Q: The target is a cupin from Nitrosopumilales, possibly a single domain of it: MAAGVLVLQPGEEDTQEPHDSDEVYFIIQGNGFLKIKNKDYQISENTMYFVEKKAPHFFYGNSKELIVLYFFSGSDS

The starting binder is a nanobody: QVQLVESGGGSVQPGGSLRLSCVVSGYISGIYLIGWFRQVPGKGLEWVSGIIWRGDNTYYADSVKGRFTISQDNAKNTVYLQMNSLKPEDTAMYYCAALKATSSRGDAADYWGKGTQVTVSS

Predicted complex (target, then binder):
């Protein structure tokens, strides 16, 4: 199990690359959108978003500091 | 290496209180947030609460707002989770984790405690 925090200031670009594992994002604070493949989802605080492995995605459009918890399962062996 | 040690778990009746502690030791540079997570066997990991490491900003999942309070004692490198008005659905293994921040990548800091069990039942 691995976890981290994504912190984006307004106007800062999320340049993350797709991951080999399924990911869960939990919005701790902020606003904006999460793009997954060809669809955009307006994000809400205290809401989870699941992103399947290898799906291109990024956060954008936040007007205040965006703090997102992310976590995924890594290979154990 | 960063080490985290949880304590304070136990069994309590609904409506009761427990205070969890997470002692952070070792090389602690680069930590952005200490978070509490919980897991029921066979279920996914759930974020509970977080505090900016050596800062004042605190965050809570909606399921615990108003009942749980996260705090820290910087002199002891310890983060506390005061859990009040406990409910059976709060039963879980509670983990603390030290998380690094990134602006563009999903790099993860894999610093987790071994967990402390909280059981709420009559």
């Amino acid at each position: 199990m691995a976890a981290g925090v994504l912190v984006l200031q307004p106007g800062e670009e999320d340049t993350q690359e797709p991951h080999d594992s399924d990911e869960v994002y939990f919005i701790i604070q902020g606003n904006g959108f999460l793009k997954i493949k060809n669809k955009d989802y307006q994000i809400s605080e205290n809401t989870m978003y699941f992103v399947e492995k290898k799906a291109p995605h990024f956060f954008y459009g936040n007007s205040k500091e965006l703090i997102v918890l992310y976590f995924f399962s890594g290979s154990d062996s | 290496q960063v080490q985290l040690v949880e304590s304070g778990g136990g069994s309590v009746q609904p409506g009761g209180s427990l205070r969890l502690s997470c002692v952070v030791s070792g090389y602690i540079s680069g930590i952005y947030l200490i978070g509490w997570f919980r897991q029921v066997p066979g279920k996914g990991l759930e974020w509970v609460s977080g505090i900016i490491w050596r800062g004042d900003n605190t965050y809570y999942a909606d399921s615990v707002k108003g009942r749980f309070t996260i705090s820290q004692d910087n002199a002891k490198n310890t983060v506390y989770l005061q859990m009040n008005s406990l409910k059976p659905e709060d039963t879980a293994m509670y983990y603390c984790a030290a998380l690094k921040a990134t602006s563009s990548r999903g790099d993860a800091a894999d610093y987790w405690g071994k967990g402390t069990q909280v059981t709420v039942s009559s």

Where do they meet?

A: Mostly along the target's strands. The binder's CDR3 loop pairs backbone to backbone with target Val5 and Val7, while its framework Trp47 rests on target Phe26, Ile28 and Leu69. Numbering is sequential along each chain, not by an antibody scheme. All structures and outcomes here are computed predictions, untested by experiment.

Q: The first round is Arg105Val, in CDR3, where the arginine only grazes target Gln16, Glu17 and Tyr70. Is the variant predicted to bind worse?

A: No, better, and it becomes the running best. Valine nestles against target Leu6, Gln16, His19, Tyr25 and Tyr70, and binder Gly106 gains a backbone hydrogen bond to that Tyr70. A compact nonpolar side chain probably suits this partly aromatic pocket.

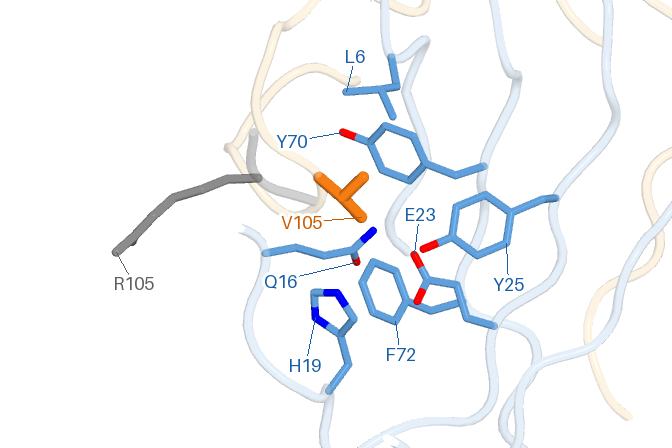
Arg105Val, with the old side chain gray, the new one orange, and target residues including Leu6, His19 and Tyr70 blue. In every panel, a dashed line is a polar contact in that particular model; a bond that most other predictions lack is treated as absent in the text.

Q: Binder Thr102 pairs with the backbone of target Val5 and Val7 and leans on Tyr70. Is predicted binding increased, decreased or unchanged by Thr102Ala?

A: Decreased. No reliable pose emerges, so the reason is uncertain, but threonine's branched side chain may steady the strand pairing.

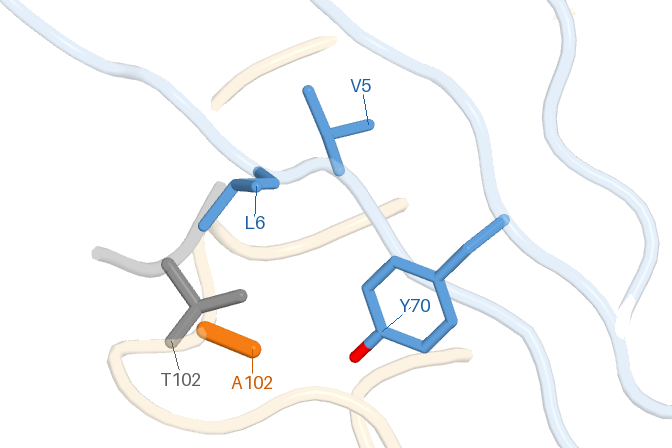
Thr102Ala beside target Val5, Leu6 and Tyr70.

Q: Val105Pro replaces the valine in the pocket around target Leu6 and Tyr70. Should we expect a gain of binding?

A: No, a predicted loss. Proline stays in the pocket but misses target His19, and binder Gly106 loses its hydrogen bond. The ring may constrain the loop unfavorably.

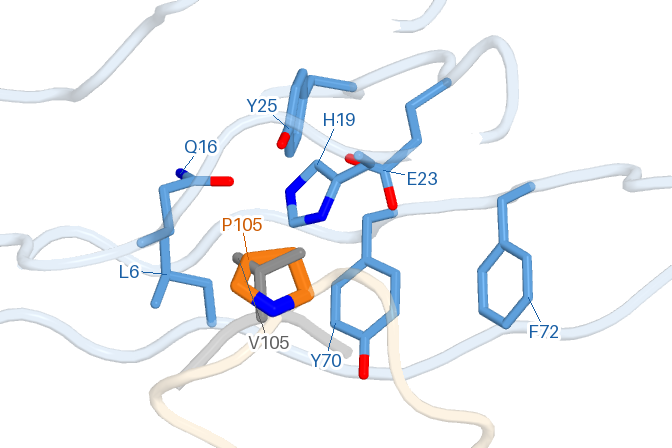
Val105Pro among target Leu6, His19, Tyr25 and Tyr70.

Q: Binder Ala108 has no steady contact in the running best. How would binding shift with Ala108Ser?

A: It is predicted to strengthen, and the mutation is kept. Serine hydrogen-bonds to the backbone of target Ala3, probably helping fasten the loop to that strand.

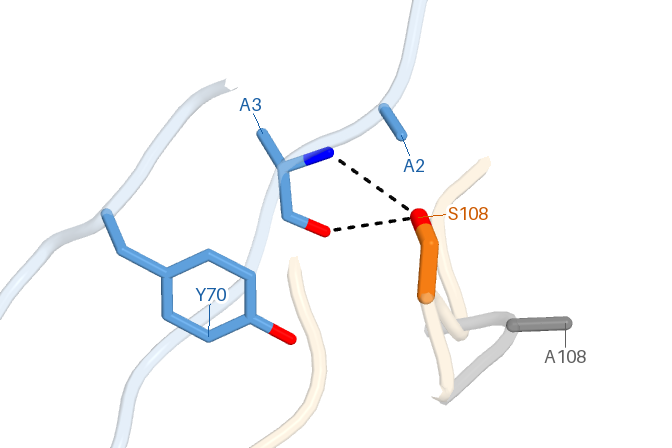
Ala108Ser near target Ala2, Ala3 and Tyr70.

Q: Binder Ser103 brushes target Leu6, Val7, Leu8 and Glu12. Which is predicted to bind more tightly, Ser103Lys or the running best?

A: The running best. Lysine forms a salt bridge with target Glu12 and a hydrogen bond to the Val7 backbone, so the contacts do not explain the loss.

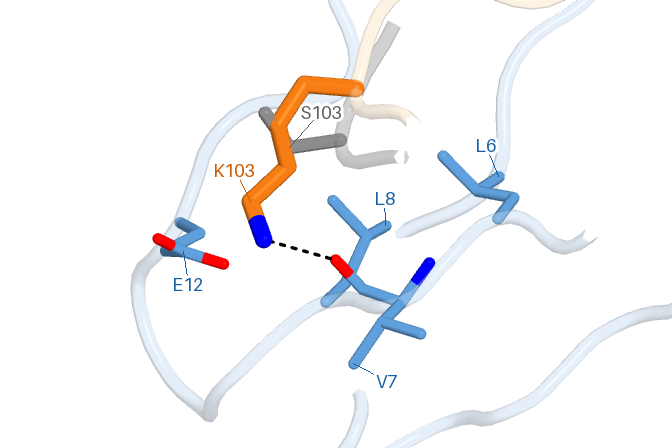
Ser103Lys with target Leu6, Val7, Leu8 and Glu12.

Q: Binder Lys100 pairs with the backbone of target Val5. Is Lys100Phe expected to bind worse?

A: No, about equally, and it is not adopted. The hydrogen bond persists, presumably because it needs only the backbone.

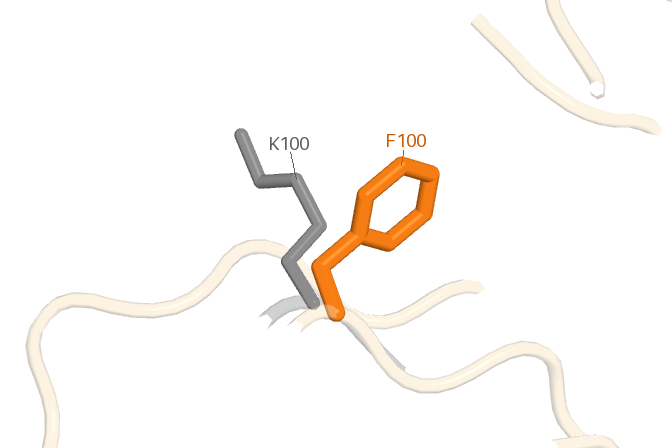
Lys100Phe, with no target residue close enough to draw.

Q: Ser103Ile replaces the serine that skims target Leu6 to Leu8 and Glu12. How would you classify its effect?

A: Predicted binding decreases. Isoleucine only brushes target Leu6 and Val7, apparently adding nonpolar bulk with little to bury it against.

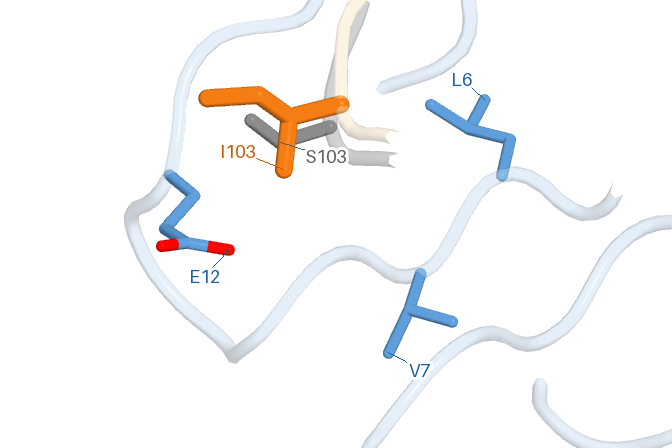
Ser103Ile near target Leu6, Val7 and Glu12.

Q: Binder Val105 now rests on target Leu6, Gln16 and Tyr70. Does Val105Arg count as a gain-of-binding mutation?

A: No, it loses binding in the prediction. Arginine hydrogen-bonds to target His19 and forms a salt bridge with Glu23, but leaves Leu6, while binder Thr102 comes off target Tyr70. The polar contacts may not repay the lost packing.

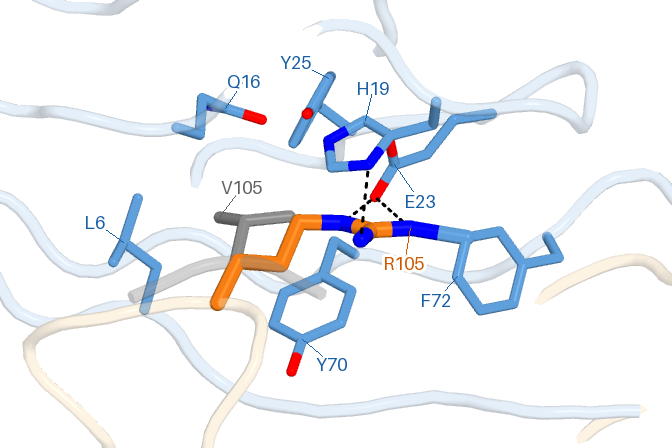
Val105Arg among target Leu6, His19, Glu23 and Tyr70.

Q: Starting from those same valine contacts, how would binding shift with Val105Pro, now alongside Ser108?

A: It is expected to weaken. Proline touches the same target residues as valine, so the cause may lie in backbone geometry.

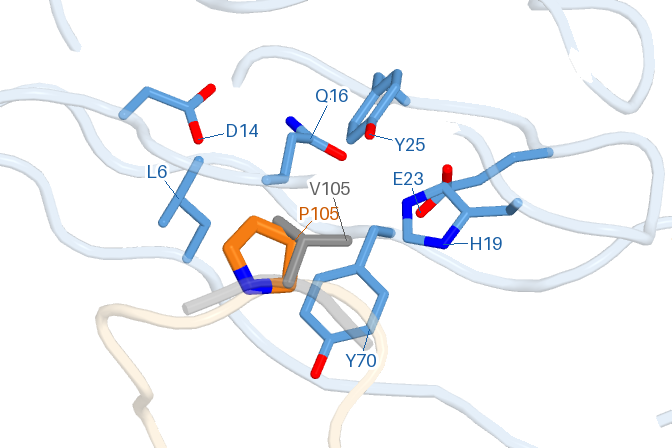
Val105Pro with target Leu6, Gln16 and Tyr70.

Q: Leu33, in CDR1, lightly touches target Val5 and Ile28. Which binds more tightly in the prediction, Leu33Met or the running best?

A: The running best. Methionine settles against target Ile28, and binder Asp62 gains a hydrogen bond to target Asn46, while binder Leu99 leaves target Gly4. These mixed changes give no clear cause.

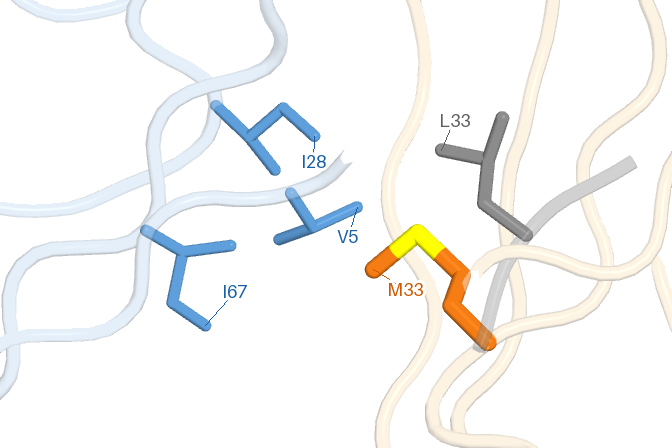
Leu33Met near target Val5, Ile28 and Ile67.

Q: Binder Leu99 lies against target Ala3, Gly4, Val5 and Leu69. Is Leu99Phe predicted to bind worse?

A: Yes, worse. Phenylalanine keeps most of those contacts, but binder Lys100 loses its pairing with target Val5. The larger ring may push the strands apart.

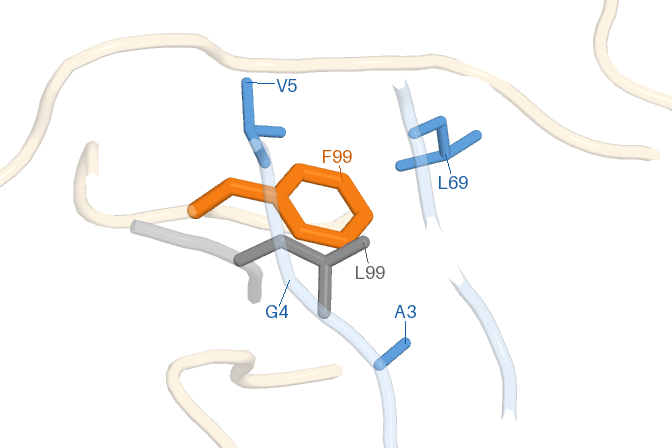
Leu99Phe against target Ala3, Gly4, Val5 and Leu69.

Q: Binder Ala109 currently has no lasting target contact. Does Ala109Tyr increase binding, decrease it or leave it unchanged?

A: Predicted binding decreases sharply. Tyrosine scarcely reaches target Ala3, and binder Leu99 loses target Gly4. The bulky ring may disturb the loop's shape.

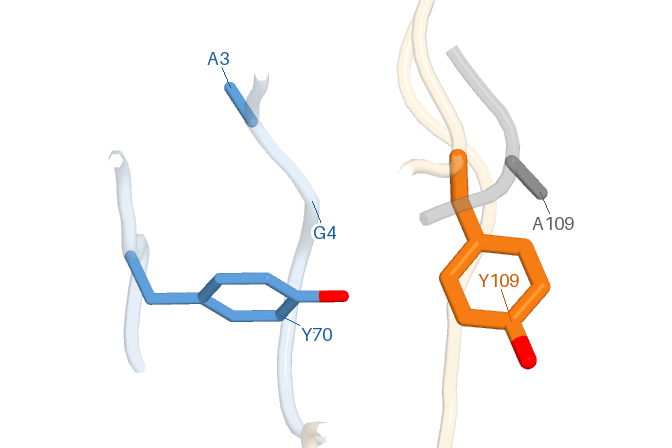
Ala109Tyr near target Ala3, Gly4 and Tyr70.

Q: Binder Ser108 hydrogen-bonds to the backbone of target Ala3. Should Ser108Phe be considered a gain-of-binding variant?

A: No, it is predicted to lose binding. Phenylalanine rests on target Ala2 but has no hydroxyl, which suggests that the hydrogen bond matters more than bulk here.

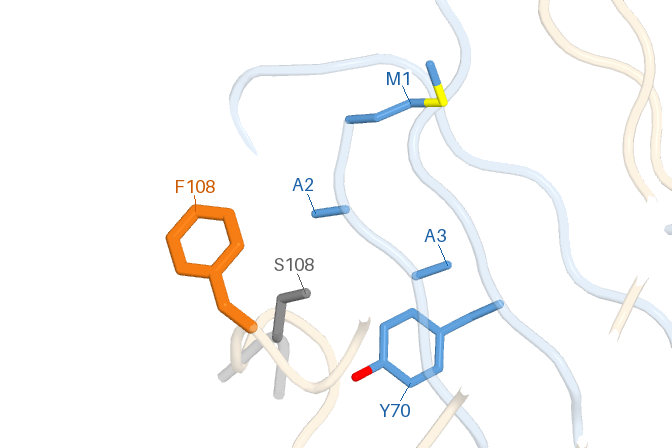
Ser108Phe with target Met1, Ala2, Ala3 and Tyr70.

Q: This round combines Lys100Phe, Ser103Lys and Ser104Val. Lys100 pairs with target Val5, Ser103 skims target Leu6 to Leu8 and Glu12, and Ser104 grazes target Leu6 and Tyr70. How would binding shift?

A: It is predicted to strengthen, and all three join the running best. Phe100 keeps the pairing, Lys103 bonds to target Glu12 and the Val7 backbone, and Val104 makes only glancing contact. Alone, Lys100Phe is neutral and Ser103Lys unfavorable, while Ser104Val has no separate result, so no single mutation can take the credit.

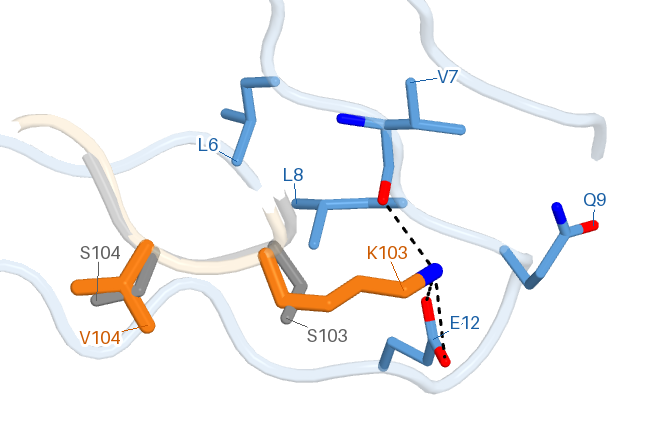
Ser103Lys and Ser104Val beside target Leu6, Val7 and Glu12.

Q: In this design, Val105 touches target Leu6, Gln16, His19 and Tyr70. Which is expected to bind more tightly, Val105Arg or the running best?

A: The running best, by a wide margin. Arginine merely grazes target Gln16, Glu17 and Tyr70, probably leaving the pocket unfilled.

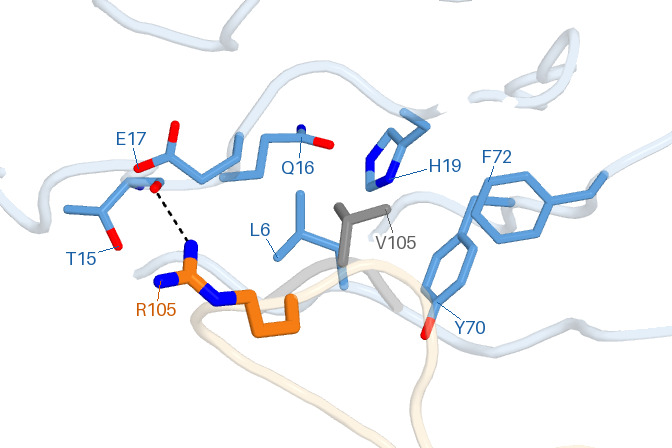
Val105Arg near target Leu6, Gln16, Glu17 and Tyr70.

Q: Next come Lys103Thr, Val105Arg and Asp110Ser together. Lys103 bonds to target Val7 and Glu12, Val105 fills the pocket, and Asp110 touches target Ala2 and bonds to the Ala3 backbone. Is the variant predicted to bind worse?

A: Yes, far worse. The pose shifts, and Thr103 makes neither of lysine's bonds. Ser110 keeps the bond to target Ala3, and Arg105 finds polar partners in target Gln16, His19, Glu23 and Tyr25. Arginine is a suspect given its other results, but this round cannot separate the three.

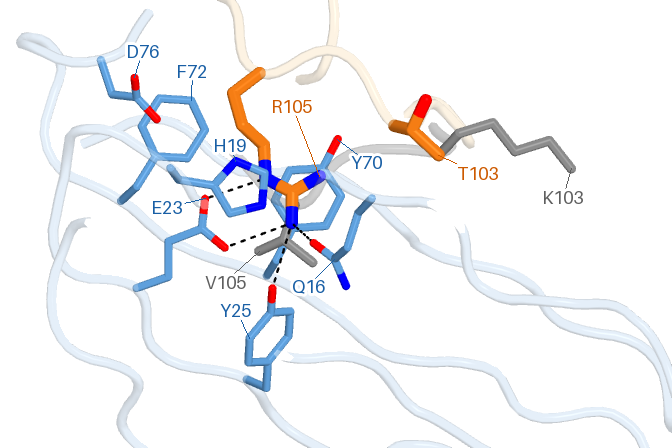
Val105Arg and Lys103Thr near target His19, Glu23 and Tyr70, with the old binder laid onto the new pose.

Q: Consider Ile28Thr, Ser29Glu and Ala109Glu together. The two CDR1 residues have no stable target contact, and Ala109 just reaches target Ala3. How would you classify the effect?

A: Predicted binding is essentially unchanged, and the running best stays. Thr28 and Glu29 remain off the target and Glu109 only brushes target Ala3, which probably explains the tolerance.

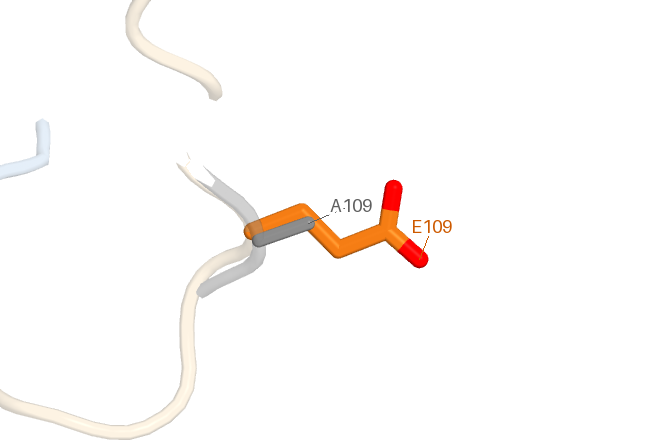
Ala109Glu, with no target residue near enough to show.

Q: Now take Ala101Ile, Thr102Val and Asp110Leu. Ala101 grazes target Val5 and Val7, Thr102 pairs with both and touches target Tyr70, and Asp110 holds target Ala2 and Ala3. Is this a gain-of-binding variant?

A: No, the predicted loss is large, with no trustworthy pose. Removing the polar groups at 102 and 110 or crowding the strand at 101 could each contribute.

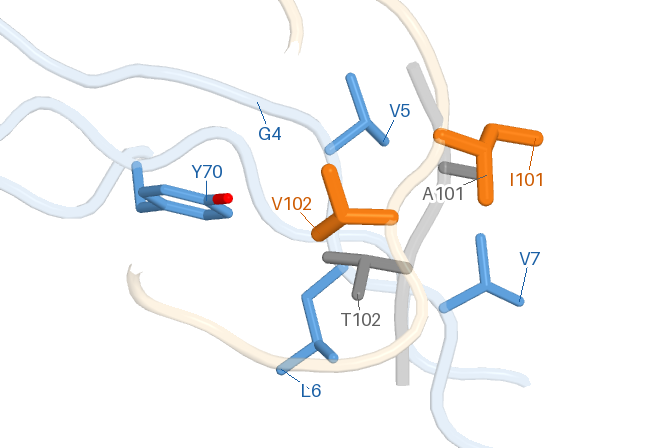
Thr102Val and Ala101Ile along target Gly4 to Val7, with Tyr70.

Q: Val105Tyr replaces the valine lying against target Leu6, Gln16, His19 and Tyr70. How would binding shift?

A: It is predicted to weaken greatly. Tyrosine hydrogen-bonds to target Glu23 and meets Tyr25 but loses Leu6, and binder Phe100 no longer pairs with target Val5. The ring seems too large to fit without displacing the loop.

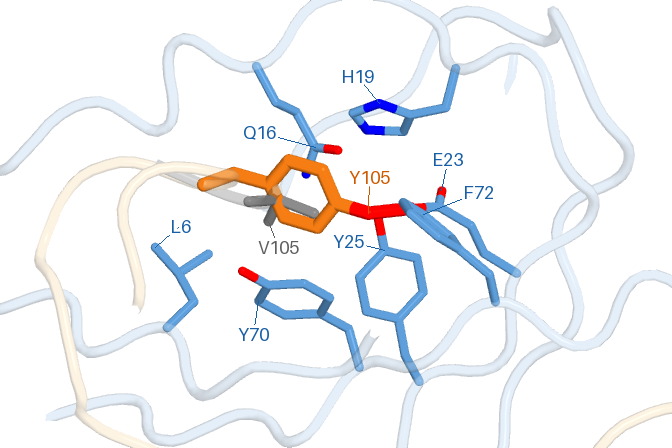
Val105Tyr among target Leu6, Glu23, Tyr25 and Tyr70.

Q: Which design is best overall?

A: The one carrying Lys100Phe, Ser103Lys, Ser104Val, Arg105Val and Ala108Ser. It is predicted to bind far better than the start, with moderate confidence in its interface. Its sequence is: QVQLVESGGGSVQPGGSLRLSCVVSGYISGIYLIGWFRQVPGKGLEWVSGIIWRGDNTYYADSVKGRFTISQDNAKNTVYLQMNSLKPEDTAMYYCAALFATKVVGDSADYWGKGTQVTVSS

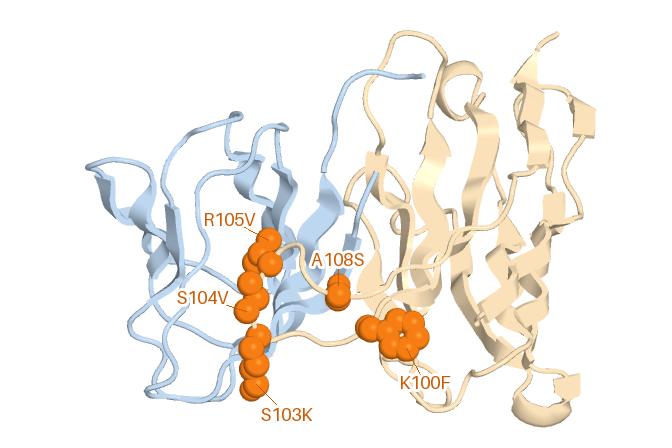
The whole final complex, with the target pale blue, the binder pale orange, and side chains that differ from the start as orange spheres.

Q: What does this target want from a binder?

A: The predictions favor a CDR3 that lies along target Ala3 to Val7 like an extra strand, paired through the backbone of binder positions 100 and 102. They favor leucine at 99, threonine at 102, a compact valine at 105 against target Leu6 and Tyr70, and a small hydrogen-bonding serine at 108, whose partner in the final design is target Tyr70. Lysine at 103, facing target Glu12, is favored only in company with Phe100 and Val104.

Around that loop, binder Phe37, Leu45, Trp47 and Tyr59 cover a nonpolar patch of target Phe26, Ile28, Leu69 and Phe71, though no round varies them.

The predictions disfavor arginine, tyrosine or proline at binder position 105, aromatic rings at 99, 108 or 109, alanine at 102, isoleucine at 103 and methionine at 33. They also argue against trading snug packing or strand pairing for an extra salt bridge or hydrogen bond.